Scientist: The target is a MafI family immunity protein from Eubacteriales, possibly just one domain of it. The site is a largely helical surface, with hydrophobic side chains bordered by polar and acidic ones.

The target sequence is MILIQEIEKTFPNIERFFTDQELYAFQHCSYHELELYDIGLGSLIETQLLQADKELMGTFAAYQIDQLQDMKRMILRLFWLHLQEREDTLF

The starting design, a 92-residue minibinder, is SRMERMARELEELMEEVLALVDDDMTEEEKDQLIDVLGIYDLYKSVVRSARRAAAAGQPDNAAFYAEWASIVGRVLRRKAERLRRRLRRRQQ

In silico complex, binder last:
Amino acid sequence: MILIQEIEKTFPNIERFFTDQELYAFQHCSYHELELYDIGLGSLIETQLLQADKELMGTFAAYQIDQLQDMKRMILRLFWLHLQEREDTLF
Amino acid sequence: SRMERMARELEELMEEVLALVDDDMTEEEKDQLIDVLGIYDLYKSVVRSARRAAAAGQPDNAAFYAEWASIVGRVLRRKAERLRRRLRRRQQ
């Protein structure tokens, strides 16, 4: 509950890692293709968001998720799911 | 519970989708199926985590996994329903 809310607060910052073209490609990739992003995007999530945010790290630890690899993979996948639910409705 | 009701609904939906699979599917339809099956595997894994946390007396963890399952489940439902409609049209 609280952890999902804390993760969702990172999404605007994650969007800033992308150009518009890169974000479109990420949004339209399949679920199994997310493994390709674990290295590049995953590294940015780890270094720019997780290691810079002791409160978020502490919240993960309170849910017994204490490996950075697990945290960044979870954030990456929740961000992708967020994009699936957010259809482009800009008019 | 709400999670258990969604789990039954998604299981039924996935059974319907799989019943429509045949050898004549296009490459695009096969790719959609692989995507949906991957998301369904994630859904089942997260539901299992929620059930384990509840059984362990960890209500905060159970609620976290149930919320995650709800997010995955909504995406799965939309994608699986879209694939089901596409496959039904082809068989008419």
């Amino acid at each position: 509950m609280i952890l999902i809310q804390e993760i969702e607060k990172t999404f605007p910052n994650i969007e800033r890692f992308f150009t518009d073209q890169e974000l479109y490609a990420f949004q339209h990739c399949s679920y199994h293709e997310l493994e390709l992003y674990d290295i590049g995007l995953g590294s940015l999530i780890e270094t720019q968001l997780l290691q810079a945010d002791k409160e978020l790290m502490g919240t993960f630890a309170a849910y017994q998720i204490d490996q950075l690899q697990d945290m960044k993979r979870m954030i990456l996948r929740l961000f992708w799911l967020h994009l699936q639910e957010r259809e482009d409705t800009l008019f | 519970s709400r999670m258990e009701r969604m789990a039954r609904e998604l299981e039924e939906l996935m059974e319907e989708v799989l019943a429509l699979v045949d050898d004549d599917m296009t490459e695009e339809e096969k790719d959609q199926l692989i995507d949906v099956l991957g998301i369904y595997d994630l859904y089942k894994s997260v539901v299992r985590s929620a059930r384990r946390a509840a059984a362990a007396g960890q209500p905060d963890n159970a609620a976290f996994y149930a919320e995650w399952a709800s997010i995955v489940g909504r995406v799965l439902r939309r994608k699986a329903e879209r694939l089901r409609r596409r496959l039904r049209r082809r068989q008419q």

Colleague: All structures and outcomes here are computed, not measured: a change in binding means a change in how a structure predictor rates the interface. Each variant is compared with the incumbent, the best design so far.

Scientist: In the binder's third helix, E67 rests against the target's I4. What does E67Q do?

Colleague: Predicted binding is essentially unchanged, so the starting design remains the incumbent. Glutamine keeps the contact with I4. It has much the same shape as glutamate, which suggests the negative charge matters little here.

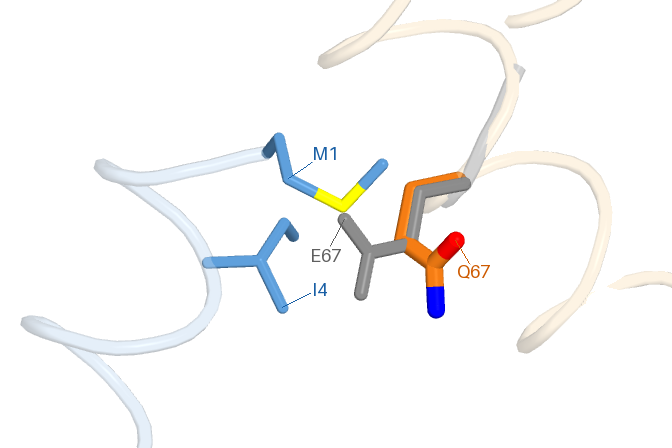
E67Q beside the target's M1 and I4, with the old side chain in gray, the new one in orange and target residues in blue. Only one of the repeated predictions is pictured each time, with dashes for its possible hydrogen bonds; the text goes by what most predictions agree on, which may be fewer bonds.

Scientist: D35, in the binder's second helix, touches the target's S30 and hydrogen-bonds to the backbone of its Y31. What about D35S?

Colleague: The modelled interface deteriorates sharply, and the binder can no longer be placed with confidence. Serine is shorter and uncharged, so it may be unable to reproduce that backbone bond.

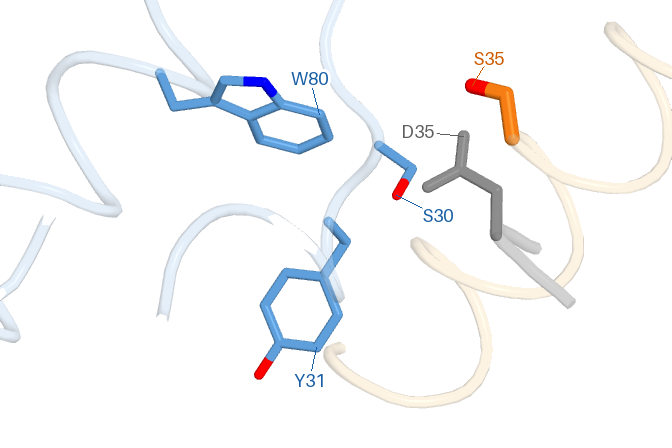
D35S with the target's S30, Y31 and W80.

Scientist: Back at the binder's E67, next to the target's I4, how does E67L fare?

Colleague: It is predicted to weaken binding. Leucine touches the target's M1 as well as I4, but the binder's I71 loses its own contact with I4. Since glutamine is tolerated, the trouble is probably leucine's branched, nonpolar shape disturbing nearby packing.

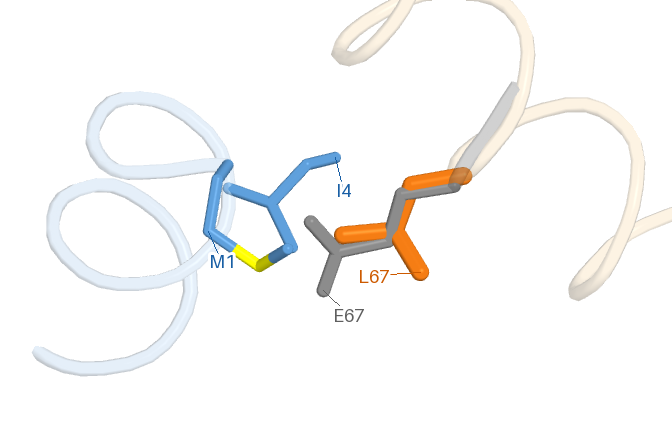
E67L with the target's M1 and I4.

Scientist: The binder's R74, in the third helix, forms a salt bridge with the target's E85. What happens with R74W?

Colleague: That variant is expected to be a much weaker binder, and its position on the target is uncertain. Tryptophan has no charge to pair with glutamate, and its rigid ring is probably a poor substitute for arginine's long, flexible reach.

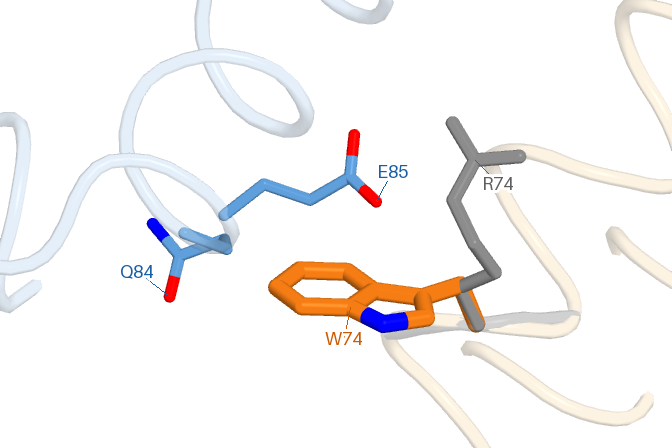
R74W laid onto the earlier design's pose, with the target's Q84 and E85.

Scientist: I39, in the binder's second helix, lies against the target's Y31 and W80. And if we take I39T?

Colleague: The modelled interaction gets far weaker, with no reliable docking arrangement. Threonine keeps the branching close to the backbone but introduces a hydroxyl, which likely suits those aromatic rings less well than hydrocarbon does.

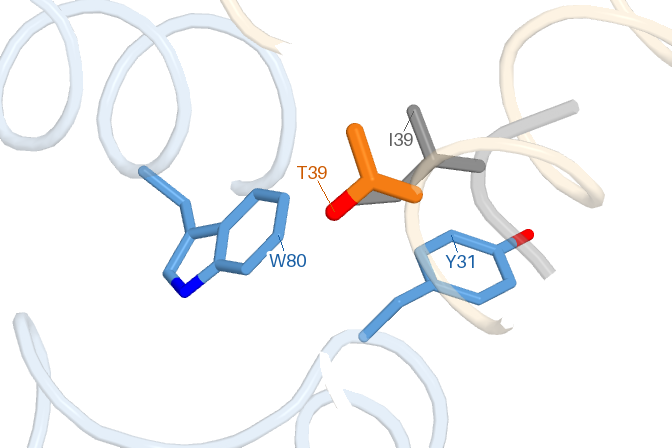
I39T with the target's Y31 and W80.

Scientist: The binder's W68 sits in the third helix, against the target's M74 and L78. What does W68K give?

Colleague: A poorer predicted binder. Lysine only grazes the target's I4, M74 and L78. The binder's V75 also stops touching the target's E85, and its K79 no longer packs against the target's Q84. A slim, charged chain presumably cannot cover this hydrophobic patch as the broad indole does.

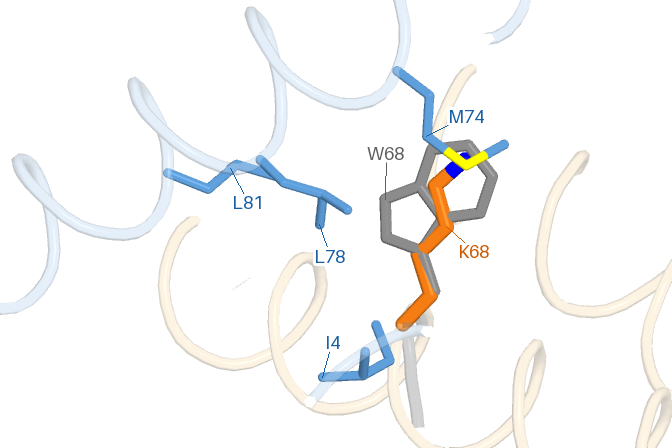
W68K with the target's I4, M74, L78 and L81.

Scientist: What about R74K, at the binder arginine that pairs with the target's E85?

Colleague: It is predicted to weaken binding greatly. Lysine hardly reaches E85, and the binder's V75 loses contact with that residue too. Positive charge alone seems insufficient. With both lysine and tryptophan faring badly, the likely requirement is arginine's length and its guanidinium group, which can hydrogen-bond to both carboxylate oxygens.

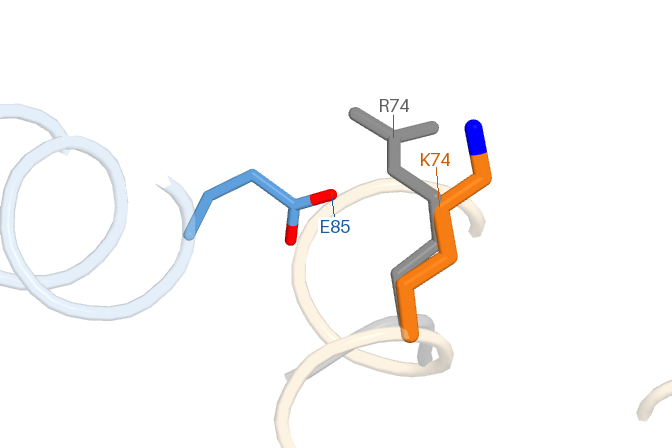
R74K with the target's E85.

Scientist: Returning to the binder's I39, against the target's Y31 and W80, what does I39R do?

Colleague: The modelled interface deteriorates badly, leaving no trustworthy placement. Arginine can stack on aromatic rings, but here its length and charge appear unwelcome. Taken with threonine, it points to a need for a compact nonpolar side chain.

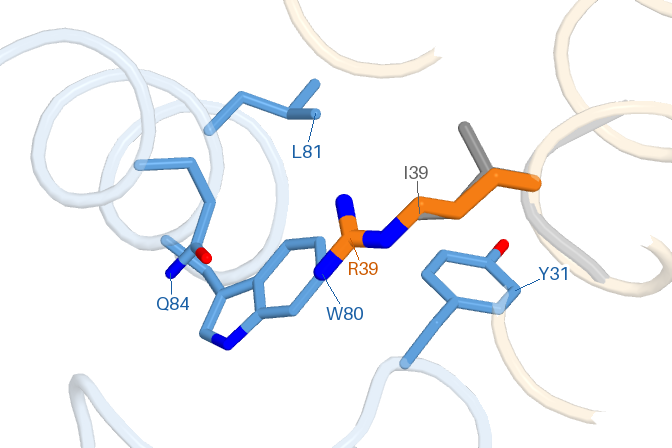
I39R laid onto the earlier design's pose, with the target's Y31, W80, L81 and Q84.

Scientist: Near the start of the binder's third helix, N61 touches the target's Y63. How does N61W come out?

Colleague: As a far poorer predicted binder, without a dependable bound structure. Tryptophan may simply be too bulky for this spot, though there are no reliable contacts to confirm that.

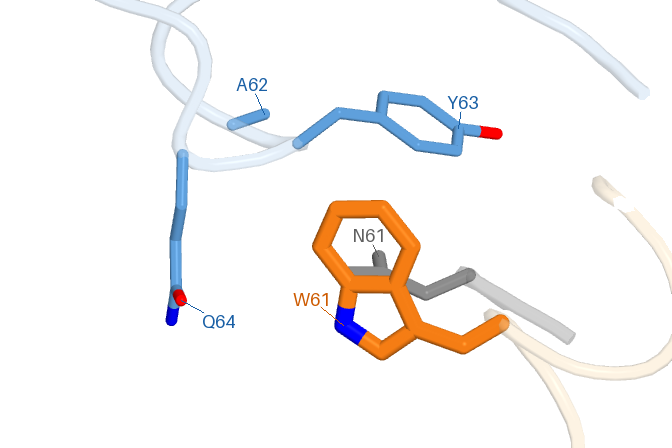
N61W with the target's A62, Y63 and Q64.

Scientist: And N61L, replacing that same asparagine by the target's Y63?

Colleague: The modelled interface improves, and this variant becomes the incumbent. Leucine settles against the target's I65 instead. Around it, the binder's Q58 gains a hydrogen bond to the target's Q64, its D60 meets the target's Y63, and its F64 reaches the target's I7. Leucine is close to asparagine in size but nonpolar, so it plausibly seats this end of the helix without tryptophan's bulk.

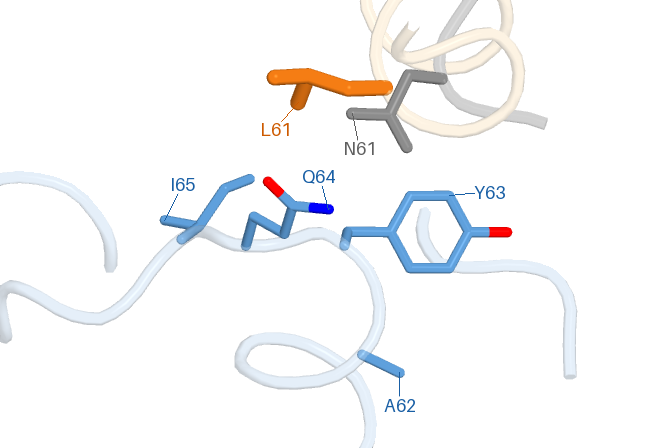
N61L with the target's A62, Y63, Q64 and I65.

Scientist: With N61L in place, the binder's loop residue Q58 hydrogen-bonds to the target's Q64. What about Q58N?

Colleague: The modelled interaction holds about steady, and the edit is not carried forward. Asparagine makes the same hydrogen bond, perhaps because the loop can accommodate a shorter amide.

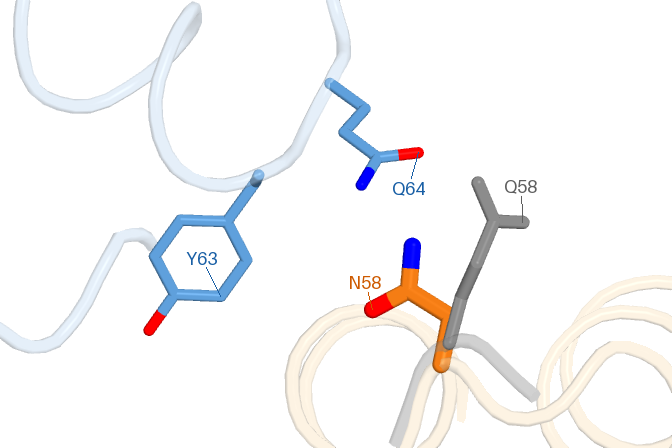
Q58N with the target's Y63 and Q64.

Scientist: D60, early in the binder's third helix, leans on the target's Y63. What is the effect of D60A?

Colleague: There is little difference in predicted binding, so the incumbent stands. Alanine still touches Y63, implying that the contact needs only the part of the side chain nearest the backbone, and not the carboxylate.

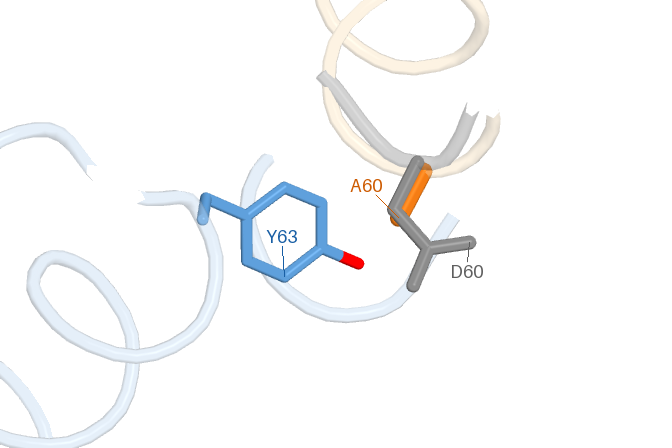
D60A with the target's Y63.

Scientist: Farther along that helix, the binder's R78 hydrogen-bonds to the backbone of the target's Q84. What happens with R78L?

Colleague: The modelled interaction gets weaker. Leucine cannot make that bond and lies against the target's acidic E85 and D88. The binder's E67 picks up packing and a backbone hydrogen bond with the target's M1, but the binder's D60, L61 and F64 lose the target's Y63, I65 and I7, respectively. Removing a polar anchor may shift the whole helix.

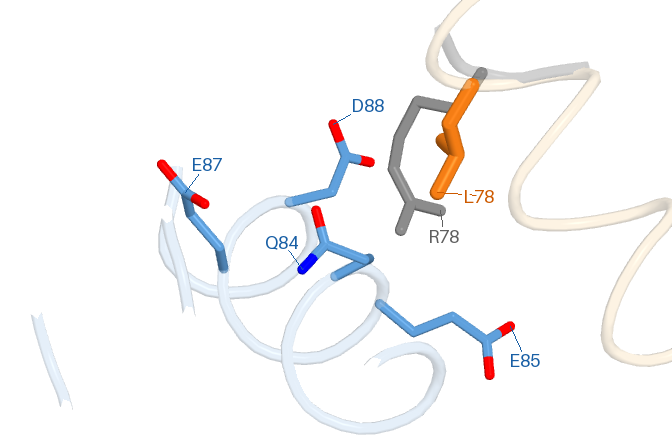
R78L with the target's Q84, E85, E87 and D88.

Scientist: Its neighbor in the binder, K79, hydrogen-bonds to the target's Q84. How about K79G?

Colleague: It is expected to be a weaker binder. Glycine only brushes the target's L90 and F91. The binder's I39 now touches F91, its R78 touches L90, and its R82 bonds to the L90 backbone, while its D35 loses the bond to the target's Y31. Those gains apparently fail to offset the lost hydrogen bonds, and glycine may also loosen the helix.

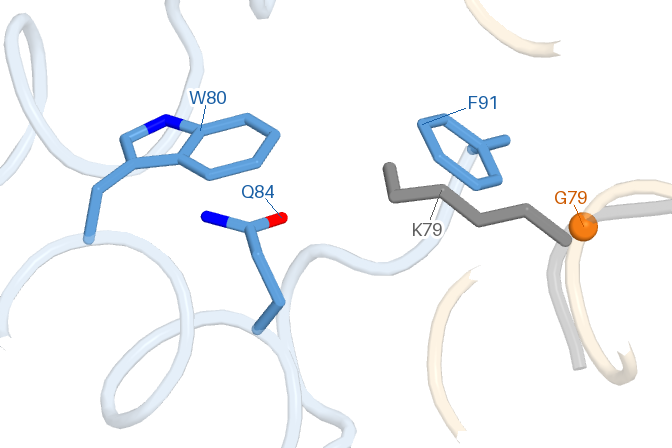
K79G with the target's W80, Q84 and F91.

Scientist: What does I39V do to the binder's packing against the target's Y31 and W80?

Colleague: Predicted binding stays about level, and isoleucine is retained. Valine keeps both contacts, and the binder's K79 now touches W80 too. Valine and threonine are nearly the same shape, so their different outcomes suggest that nonpolar character matters more here than isoleucine's extra carbon.

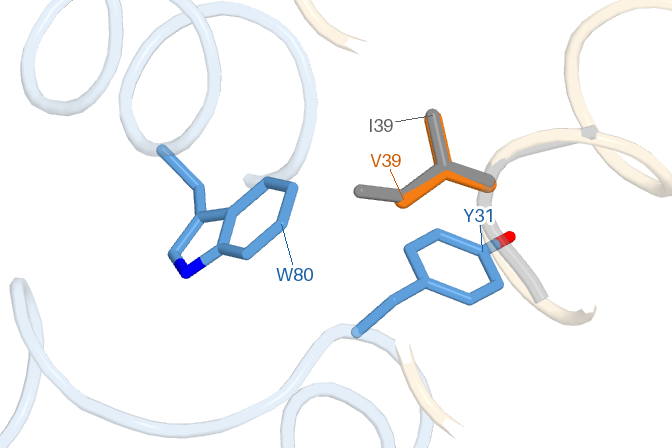
I39V with the target's Y31 and W80.

Scientist: And D60F, where the binder's aspartate meets the target's Y63?

Colleague: The modelled interface deteriorates markedly. Phenylalanine still touches Y63, but the binder's F64 loses the target's I7. That change alone hardly explains so large a drop. Since alanine is tolerated, I suspect the ring's bulk interferes with how the helix sits.

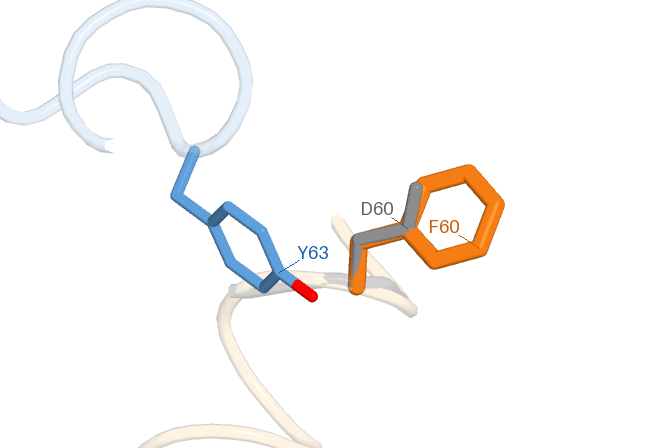
D60F with the target's Y63.

Scientist: The binder's F64, in the third helix, nestles among the target's L3, I4, I7, Y63, I65 and M74. What about F64W?

Colleague: That edit is predicted to weaken binding substantially. Tryptophan keeps those partners except I7. The binder's L61 moves from the target's I65 to Y63, and its D60 loses Y63. The pocket probably fits a phenyl ring snugly, so a larger ring displaces the neighboring packing.

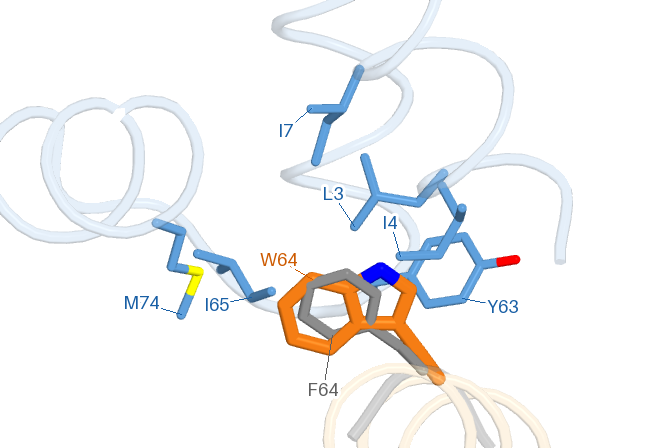
F64W with the target's L3, I4, I7, Y63, I65 and M74.

Scientist: In the binder's second helix, L42 contacts the target's Y31. How does L42M fare?

Colleague: The modelled interaction gets stronger, making this the new incumbent. Methionine touches both Y31 and W80 on the target, and the binder's D41 now packs against the target's Y31 and H32, hydrogen-bonding to the histidine. Meanwhile the binder's D35 gives up the target's S30 and Y31, and its I39 lets go of Y31. Methionine's longer, flexible chain likely bridges the aromatic rings and lets the helix resettle.

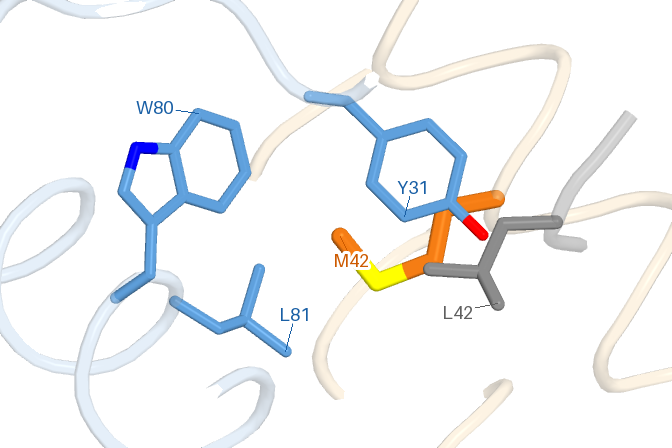
L42M with the target's Y31, W80 and L81.

Scientist: Which design comes out best overall?

Colleague: The one carrying N61L+L42M. It is expected to be a much stronger binder than the start, and its interface is predicted with confidence.

Its sequence is SRMERMARELEELMEEVLALVDDDMTEEEKDQLIDVLGIYDMYKSVVRSARRAAAAGQPDLAAFYAEWASIVGRVLRRKAERLRRRLRRRQQ

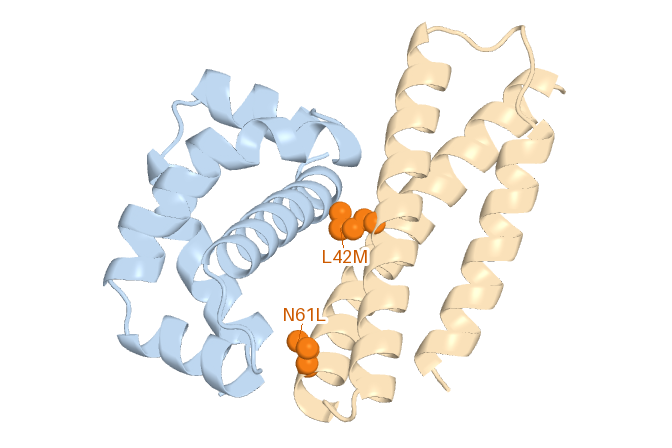
The whole final complex, with the target in pale blue, the binder in pale orange and the side chains that differ from the start as orange spheres.

Scientist: So what does this target want from a binder?

Colleague: The predictions favor a closely fitted hydrophobic center. On the binder's third helix, that means leucine at 61 against the target's I65, phenylalanine at 64 in the pocket around the target's L3, I4 and I7, and tryptophan at 68 over the target's M74 and L78. On the second helix, they favor isoleucine or valine at 39 and methionine at 42, facing the patch formed by the target's Y31 and W80.

At the polar edge, they favor arginine at binder position 74 for the target's E85, along with keeping the binder's R78 and K79. In the final model, R78 lies against the target's D88, which also forms a salt bridge with the binder's R82. The binder's D35 matters in the starting design, although its contacts are gone after L42M.

There is some latitude in the binder for a shorter amide at 58, alanine at 60 or glutamine at 67. The predictions argue against large rings at 60 and 61, a bigger ring at 64, polar or charged replacements at 39 and 68, leucine at 67 or 78, glycine at 79, and treating lysine as a stand-in for arginine at 74.